Client: The target is the YokE-like PH domain-containing protein from Lachnospiraceae: METKFRKISNFQKVILDTILFESKYPVLFTCKNDKDIYLFICCFVNFEKIKWIGTRTTYDNLIDLLENKITIRDAFLNGTNNKIMIEYDGKEVEYELKKSSEIPDEILPTVGEYMDAEEGEYEYKRICQNWRR

The starting design is an 85-residue minibinder: MEIGNPFKLRNLESNYYIIIFKFTEDIDGEKKKYMGLVRYNKKTKEFEVSSELEYDKEKDEWVDVEFSEKQKEELFELIRKKALN

Predicted complex (target, then binder):
Amino acid sequence: METKFRKISNFQKVILDTILFESKYPVLFTCKNDKDIYLFICCFVNFEKIKWIGTRTTYDNLIDLLENKITIRDAFLNGTNNKIMIEYDGKEVEYELKKSSEIPDEILPTVGEYMDAEEGEYEYKRICQNWRR
Amino acid sequence: MEIGNPFKLRNLESNYYIIIFKFTEDIDGEKKKYMGLVRYNKKTKEFEVSSELEYDKEKDEWVDVEFSEKQKEELFELIRKKALN
Repeated sequence: METKFRKISNFQKVILDTILFESKYPVLFTCKNDKDIYLFICCFVNFEKIKWIGTRTTYDNLIDLLENKITIRDAFLNGTNNKIMIEYDGKEVEYELKKSSEIPDEILPTVGEYMDAEEGEYEYKRICQNWRR
Repeated sequence: MEIGNPFKLRNLESNYYIIIFKFTEDIDGEKKKYMGLVRYNKKTKEFEVSSELEYDKEKDEWVDVEFSEKQKEELFELIRKKALN
């Protein structure tokens, strides 16, 4: 069954803003358009596909995340109830709208994990300063 | 090499595209799966490789590898054709 796709208000022209953590691929990053900023996190990787879940959020919420005031999980869940799934299978990129209640607990960020990365402290401060402008 | 459409992440404020890719190759009758990430400099038109991965069936995970120069040359040519042209 195909999920009928509905355009998110301004999502159509979203571009990459900042990669916050990149291991072998982008794991945690932000995207933006003229009006909104979004937080995406990698939630699934296997031999076929990479999936990310995303949420529209606020700069204040993202600053709280980078200042270790909230967990990664809270930062994601504090976003809007309408979540975005992005899937890349090596051939095409697809996306789908989901509600927070439709997101299985297993793919959400682990409870209690913060950004708490010593090596990134200066860079995170610079990013937060940029977002505050 | 068999490659689909790369996933291009665009940043208007930078000279770079970030490009995620996957491809397969037949090596000694075995189809091996690869993926990774490159940065493409729009000004210099050069690639900078950020990750090079091969799927390890035994571990059921993507592991770091080093692509050969021949693999890189073919990969970059195909990415130019599919994502940059």

How does it sit?

Consultant: All structures and outcomes here are computed, and none is measured. The binder's strands present Phe7 and Ile20 to the target's Trp52 and Tyr88, and Leu9 and Ile18 to its Leu16. Binder Arg39 and Glu13 form salt bridges with target Glu22 and Lys32, respectively. Each round is compared with the incumbent, the best design so far.

Client: What do F21W and Y55F do together?

Consultant: The pair underperforms in silico and is dropped. Binder Phe21 only grazes target Tyr88, while Tyr55 rests on target Phe47. One substitution adds bulk and the other removes a hydroxyl, but the variant has no reliable pose, so neither can be singled out.

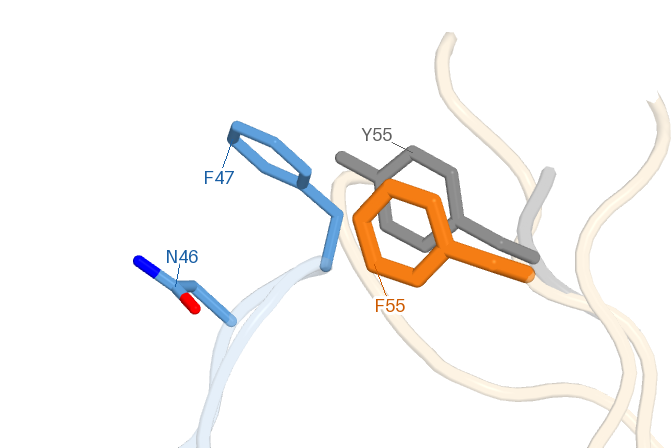
Y55F near target Asn46 and Phe47, overlaid on the earlier pose, with the old side chain gray, the new one orange and target residues blue. In every panel, a dashed line is a polar contact in that particular model; a bond that most other predictions lack is treated as absent in the text.

Client: And R39F, in the third strand?

Consultant: Predicted binding is greatly reduced. Phenylalanine cannot replace arginine's salt bridge to target Glu22, which may be why no dependable pose emerges.

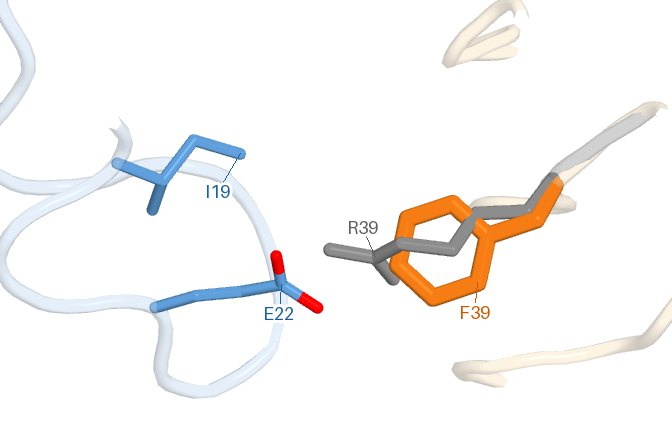
R39F beside target Ile19 and Glu22, overlaid on the earlier pose.

Client: What about R39W?

Consultant: It is a much poorer predicted binder, again with an uncertain placement. Both aromatics remove the positive charge facing target Glu22, suggesting that charge matters more here than surface area.

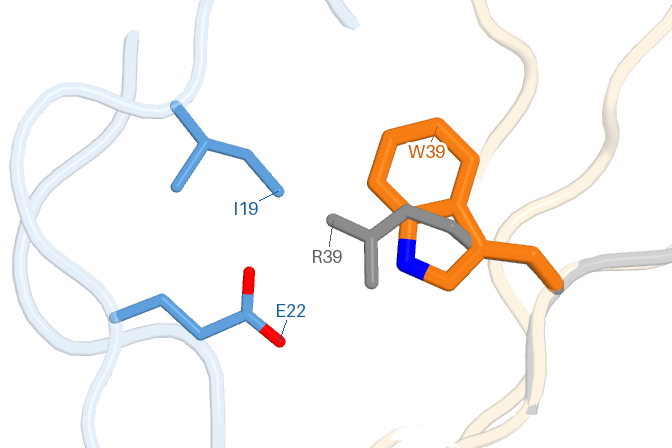
R39W beside target Ile19 and Glu22.

Client: How do G4T and L12M fare?

Consultant: Computed binding goes down sharply. Binder Gly4 brushes target Gly90 and Lys91, and Leu12 lies against target Ile15. With both loops changed and no trustworthy pose, the cause stays open.

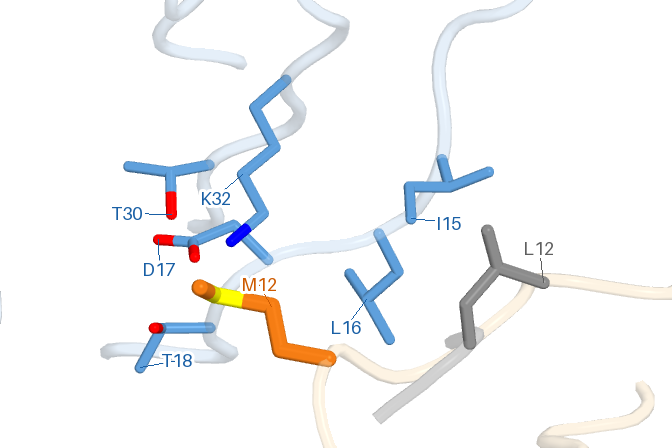
L12M near target Ile15, Leu16, Asp17 and Lys32, overlaid on the earlier pose.

Client: And L9V with N11D?

Consultant: They are expected to reduce affinity greatly, and the pose is unresolved. Binder Leu9 contacts target Leu16, and Asn11 hydrogen-bonds to the target backbone at Leu16 and Asp17. Valine has less reach, while aspartate loses the amide donor and brings negative charge near that Asp17. Either could hurt.

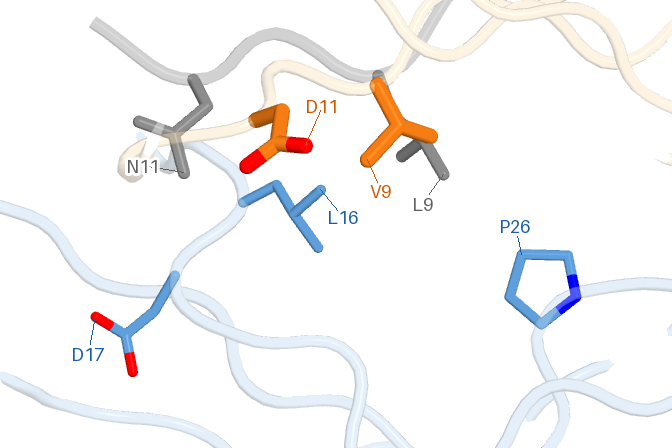
L9V and N11D near target Leu16, Asp17 and Pro26, overlaid on the earlier pose.

Client: What happens with F21Y and K22N, in the second strand?

Consultant: Predicted binding is essentially unchanged, so the incumbent stays. Binder Tyr21 makes no lasting contact. Lys22 hydrogen-bonds to the target backbone at Phe47 and Glu48, whereas Asn22 bonds to target Tyr88 and the Gly90 backbone. Binder Lys33 picks up the Phe47 backbone, and Asn5 trades its bond to target Glu92 for one to Gly90. The exchanges seem to balance.

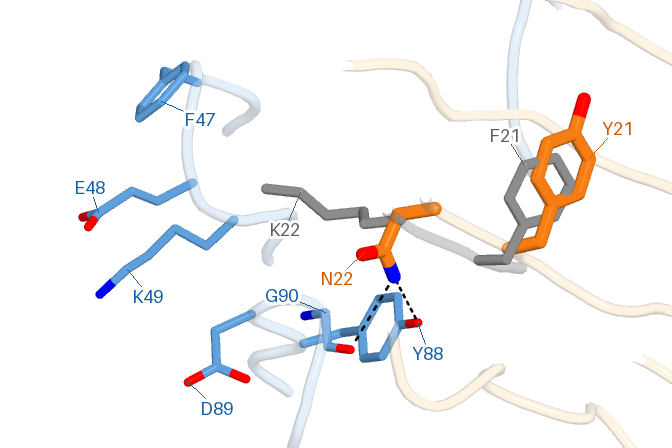
K22N and F21Y near target Phe47, Glu48, Tyr88 and Gly90.

Client: What about N5G?

Consultant: It underperforms badly in silico, leaving no credible pose. Binder Asn5 hydrogen-bonds to target Tyr88, Lys91 and Glu92, partly through its own backbone. Glycine removes the side chain and may make that backbone too flexible.

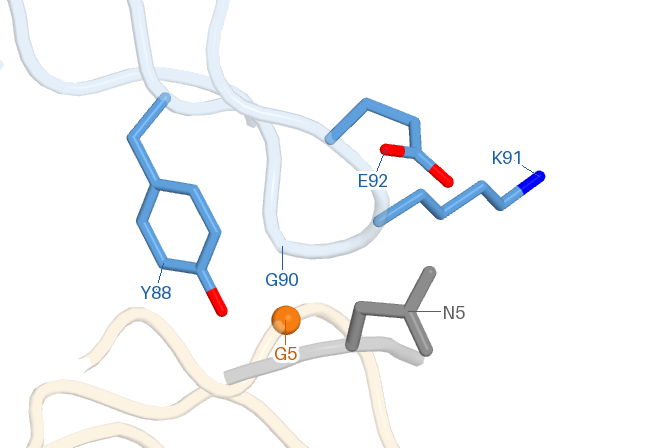
N5G near target Tyr88, Gly90, Lys91 and Glu92, overlaid on the earlier pose.

Client: And G4H?

Consultant: Computed binding falls steeply, and the placement is unclear. Binder Gly4 only skims the target's Gly90 and Lys91, but there may be no room for a ring.

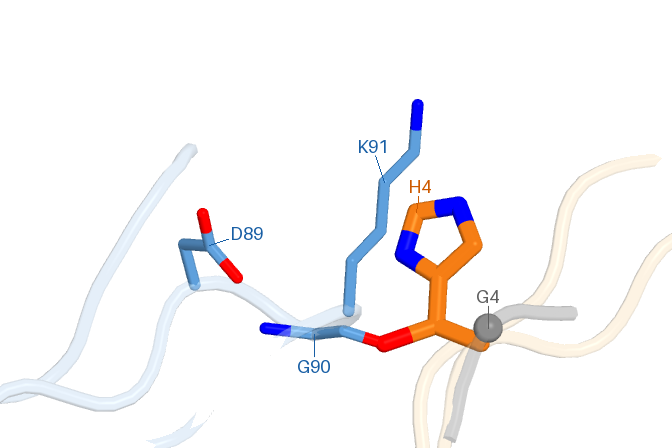
G4H beside target Asp89, Gly90 and Lys91.

Client: How about E13D with F21K?

Consultant: That makes a far poorer predicted binder, with no settled pose. Aspartate may be too short for Glu13's salt bridge to target Lys32. Alternatively, replacing Phe21, which hardly meets the target, with a charge could disturb the binder's fold.

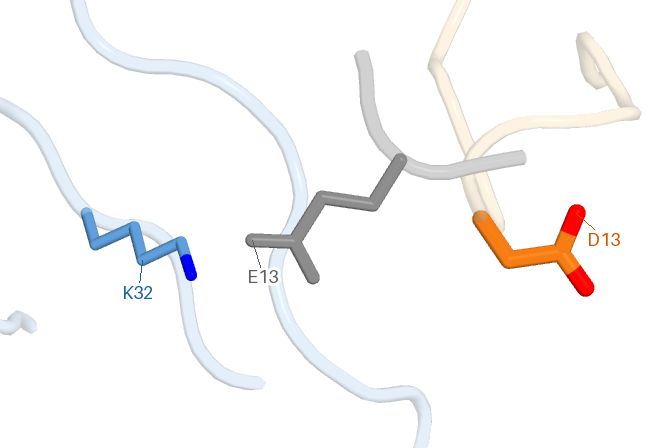
E13D beside target Lys32, overlaid on the earlier pose.

Client: What does I20K do?

Consultant: Predicted binding is severely reduced. Binder Ile20 nestles among target Pro26, Trp52 and Tyr88. Burying a charge there would be costly, which may explain why no firm pose appears.

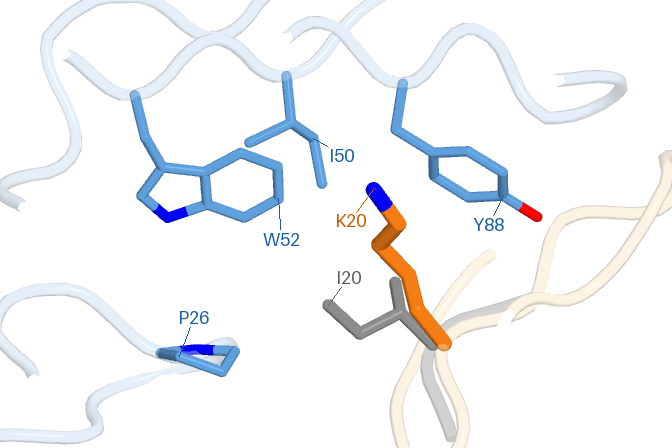
I20K among target Pro26, Ile50, Trp52 and Tyr88, overlaid on the earlier pose.

Client: And I20F?

Consultant: It too is expected to reduce affinity greatly, and its pose is doubtful. Phenylalanine is nonpolar but larger and flatter, so that target pocket apparently selects for shape as well as hydrophobicity.

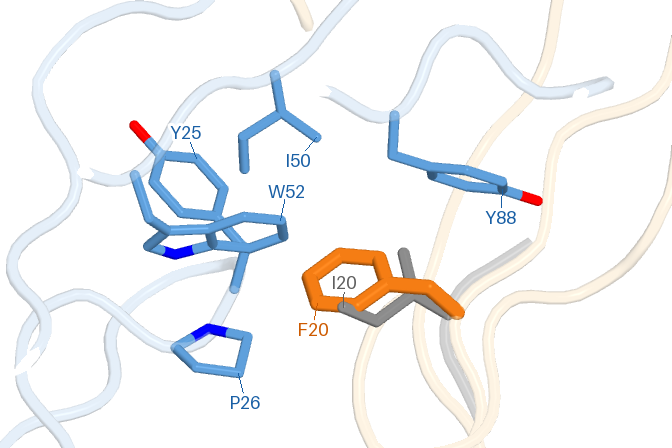
I20F among target Tyr25, Pro26, Ile50, Trp52 and Tyr88.

Client: What about G4I?

Consultant: It underperforms by a wide margin in silico, without a reliable pose. Threonine, histidine and isoleucine variants have all fared poorly, hinting that the binder needs glycine's small size or backbone freedom beside target Gly90.

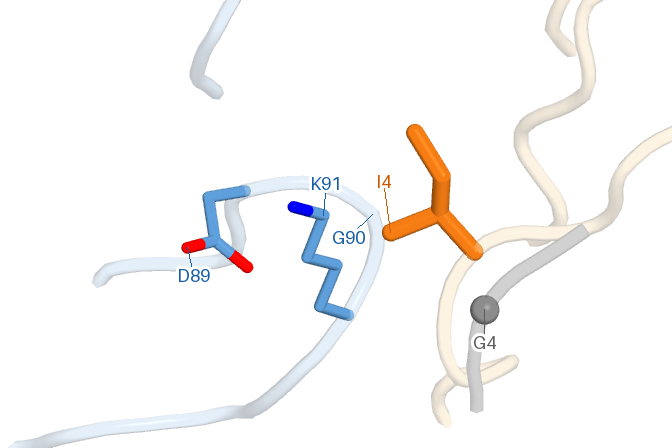
G4I beside target Asp89, Gly90 and Lys91, overlaid on the earlier pose.

Client: And L12E?

Consultant: Predicted binding is improved, and this becomes the incumbent. Glutamate touches target Ile15 more lightly than leucine does, while binder Lys22 gains contact with target Tyr88 and Asp89. A polar residue may suit this loop, but the contacts offer no clear explanation.

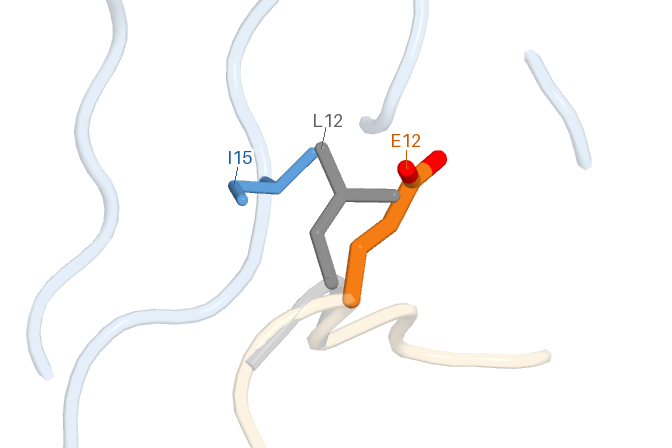
L12E beside target Ile15.

Client: How does P6A fare on that background?

Consultant: Computed binding drops a long way, and the pose becomes uncertain. Binder Pro6 scarcely reaches target Tyr88, so its role may be to stiffen the backbone between positions 5 and 7.

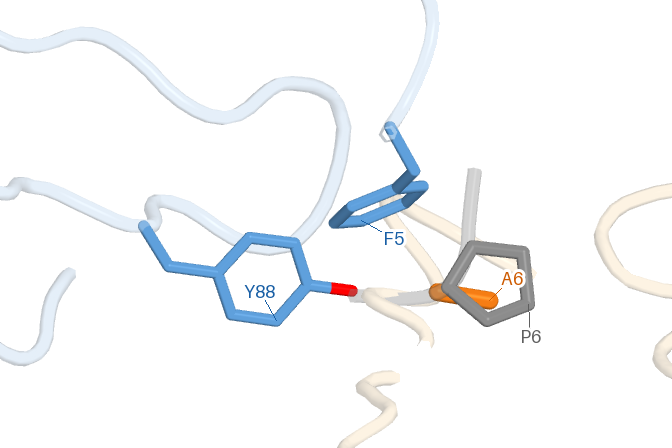
P6A near target Phe5 and Tyr88, overlaid on the earlier pose.

Client: What about N5K with K22A?

Consultant: The pair outperforms the incumbent in silico and is carried forward. Binder Lys5 keeps the backbone hydrogen bonds to target Tyr88 and Lys91. Ala22 still contacts target Gly90 but gives up lysine's other partners, including the Phe47 and Glu48 backbone. Binder Lys33 takes over at Phe47, and Met35 leaves target Tyr25. Neither substitution can be credited alone.

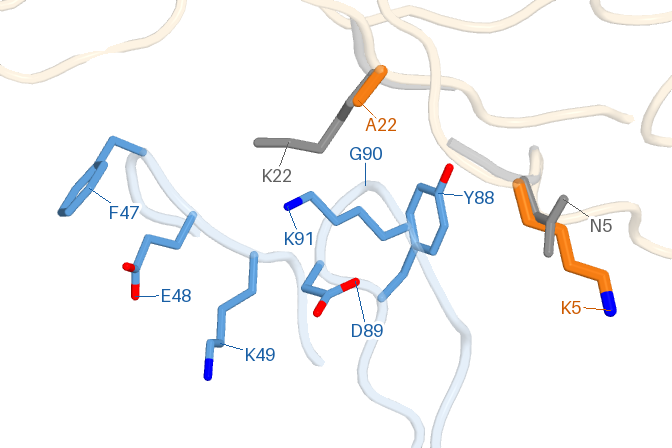
N5K and K22A near target Phe47, Glu48, Tyr88, Gly90 and Lys91.

Client: And K5G?

Consultant: Predicted binding is greatly reduced, with no convincing pose. Asparagine and lysine both support the backbone bonds to target Tyr88 and Lys91, while glycine fares badly in place of either. That points to backbone stability more than a particular side chain.

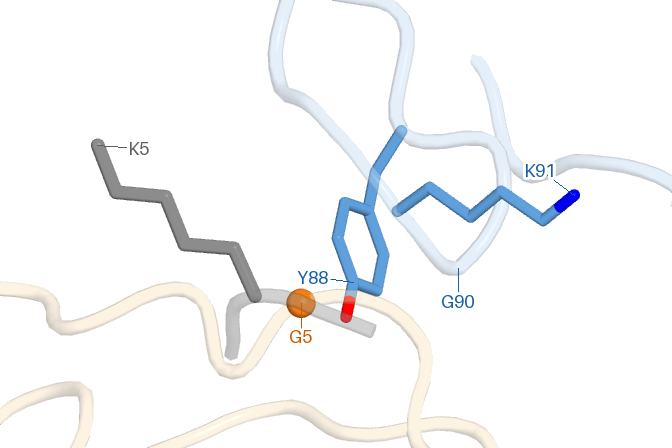
K5G near target Tyr88, Gly90 and Lys91, overlaid on the earlier pose.

Client: What does K8I do, in the first strand?

Consultant: It gives a better predicted binder and the new incumbent. Neither side chain holds a contact with the target, so contacts cannot explain it. Isoleucine favors strands and might steady the one carrying binder Phe7 and Leu9.

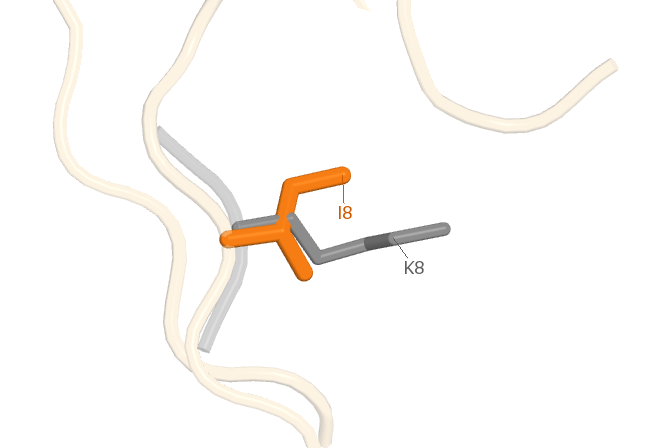
K8I, with no target residue close enough to be drawn.

Client: And F7I, next door?

Consultant: Computed binding goes down heavily. Isoleucine retains target Trp52, Tyr88 and Val93 but loses Ile86, and binder Glu12 slips off target Ile15. The smaller side chain probably underfills the pocket.

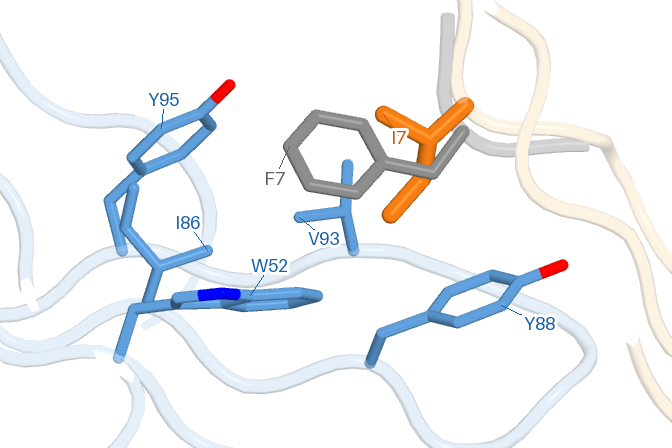
F7I among target Trp52, Ile86, Tyr88, Val93 and Tyr95.

Client: How about P6F with M35I?

Consultant: They are expected to reduce affinity substantially. Binder Phe6 only grazes target Met1, Tyr88 and Val93, Ile35 loosens methionine's hold on target Ile50, and Leu37 loses target Glu22. New contacts from binder Lys5 to target Lys91 and Glu92, and from Leu9 to target Phe29, do not compensate. Losing proline would fit the P6A result, though M35I may contribute.

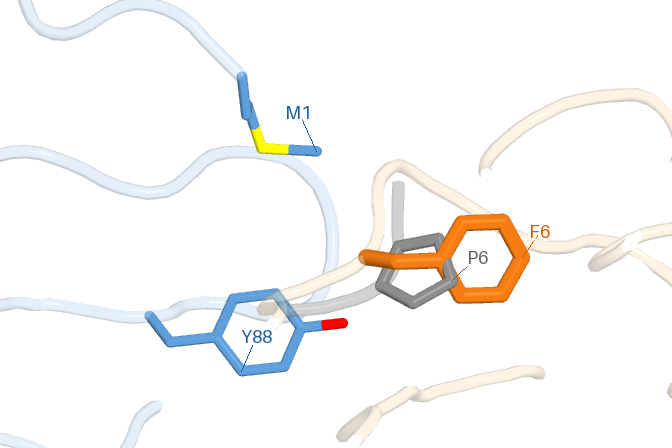
P6F near target Met1 and Tyr88.

Client: Which design is best overall?

Consultant: The one carrying N5K, K8I, L12E and K22A. It far outperforms the start in silico, with a confidently predicted interface: MEIGKPFILRNEESNYYIIIFAFTEDIDGEKKKYMGLVRYNKKTKEFEVSSELEYDKEKDEWVDVEFSEKQKEELFELIRKKALN

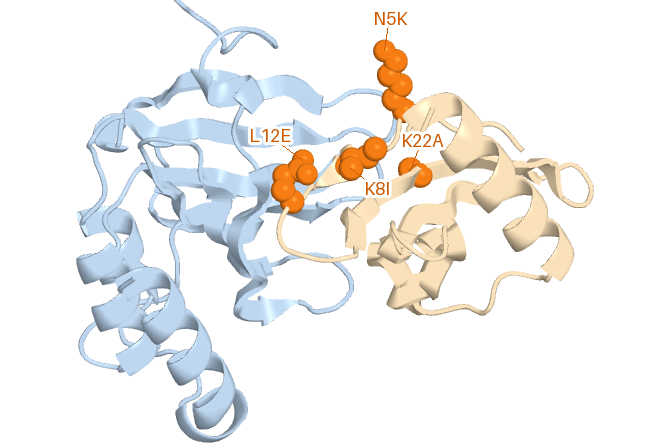
The final complex, with the target pale blue, the binder pale orange and side chains that differ from the start as orange spheres.

Client: So what does this target want from a binder?

Consultant: The predictions favor an aromatic Phe7 against the target's Trp52, Ile86, Tyr88 and Val93, and a compact, branched Ile20 against its Pro26, Trp52 and Tyr88. They favor a positive Arg39 facing target Glu22, and a binder loop with Gly4, Pro6 and a non-glycine residue at 5 making backbone bonds to target Tyr88 and Lys91.

Binder Leu9, Asn11, Glu13, Met35 and Tyr55 look worth keeping, though each is changed only in a pair. Trp62 on target Phe47 is untested. The predicted gains come at the margins, with Glu12, Ile8 and the combination of Lys5 and Ala22. The predictions argue against charge or a large ring at 20, a smaller side chain at 7, aromatics at 39, bulk at 4, glycine at 5 and losing proline at 6.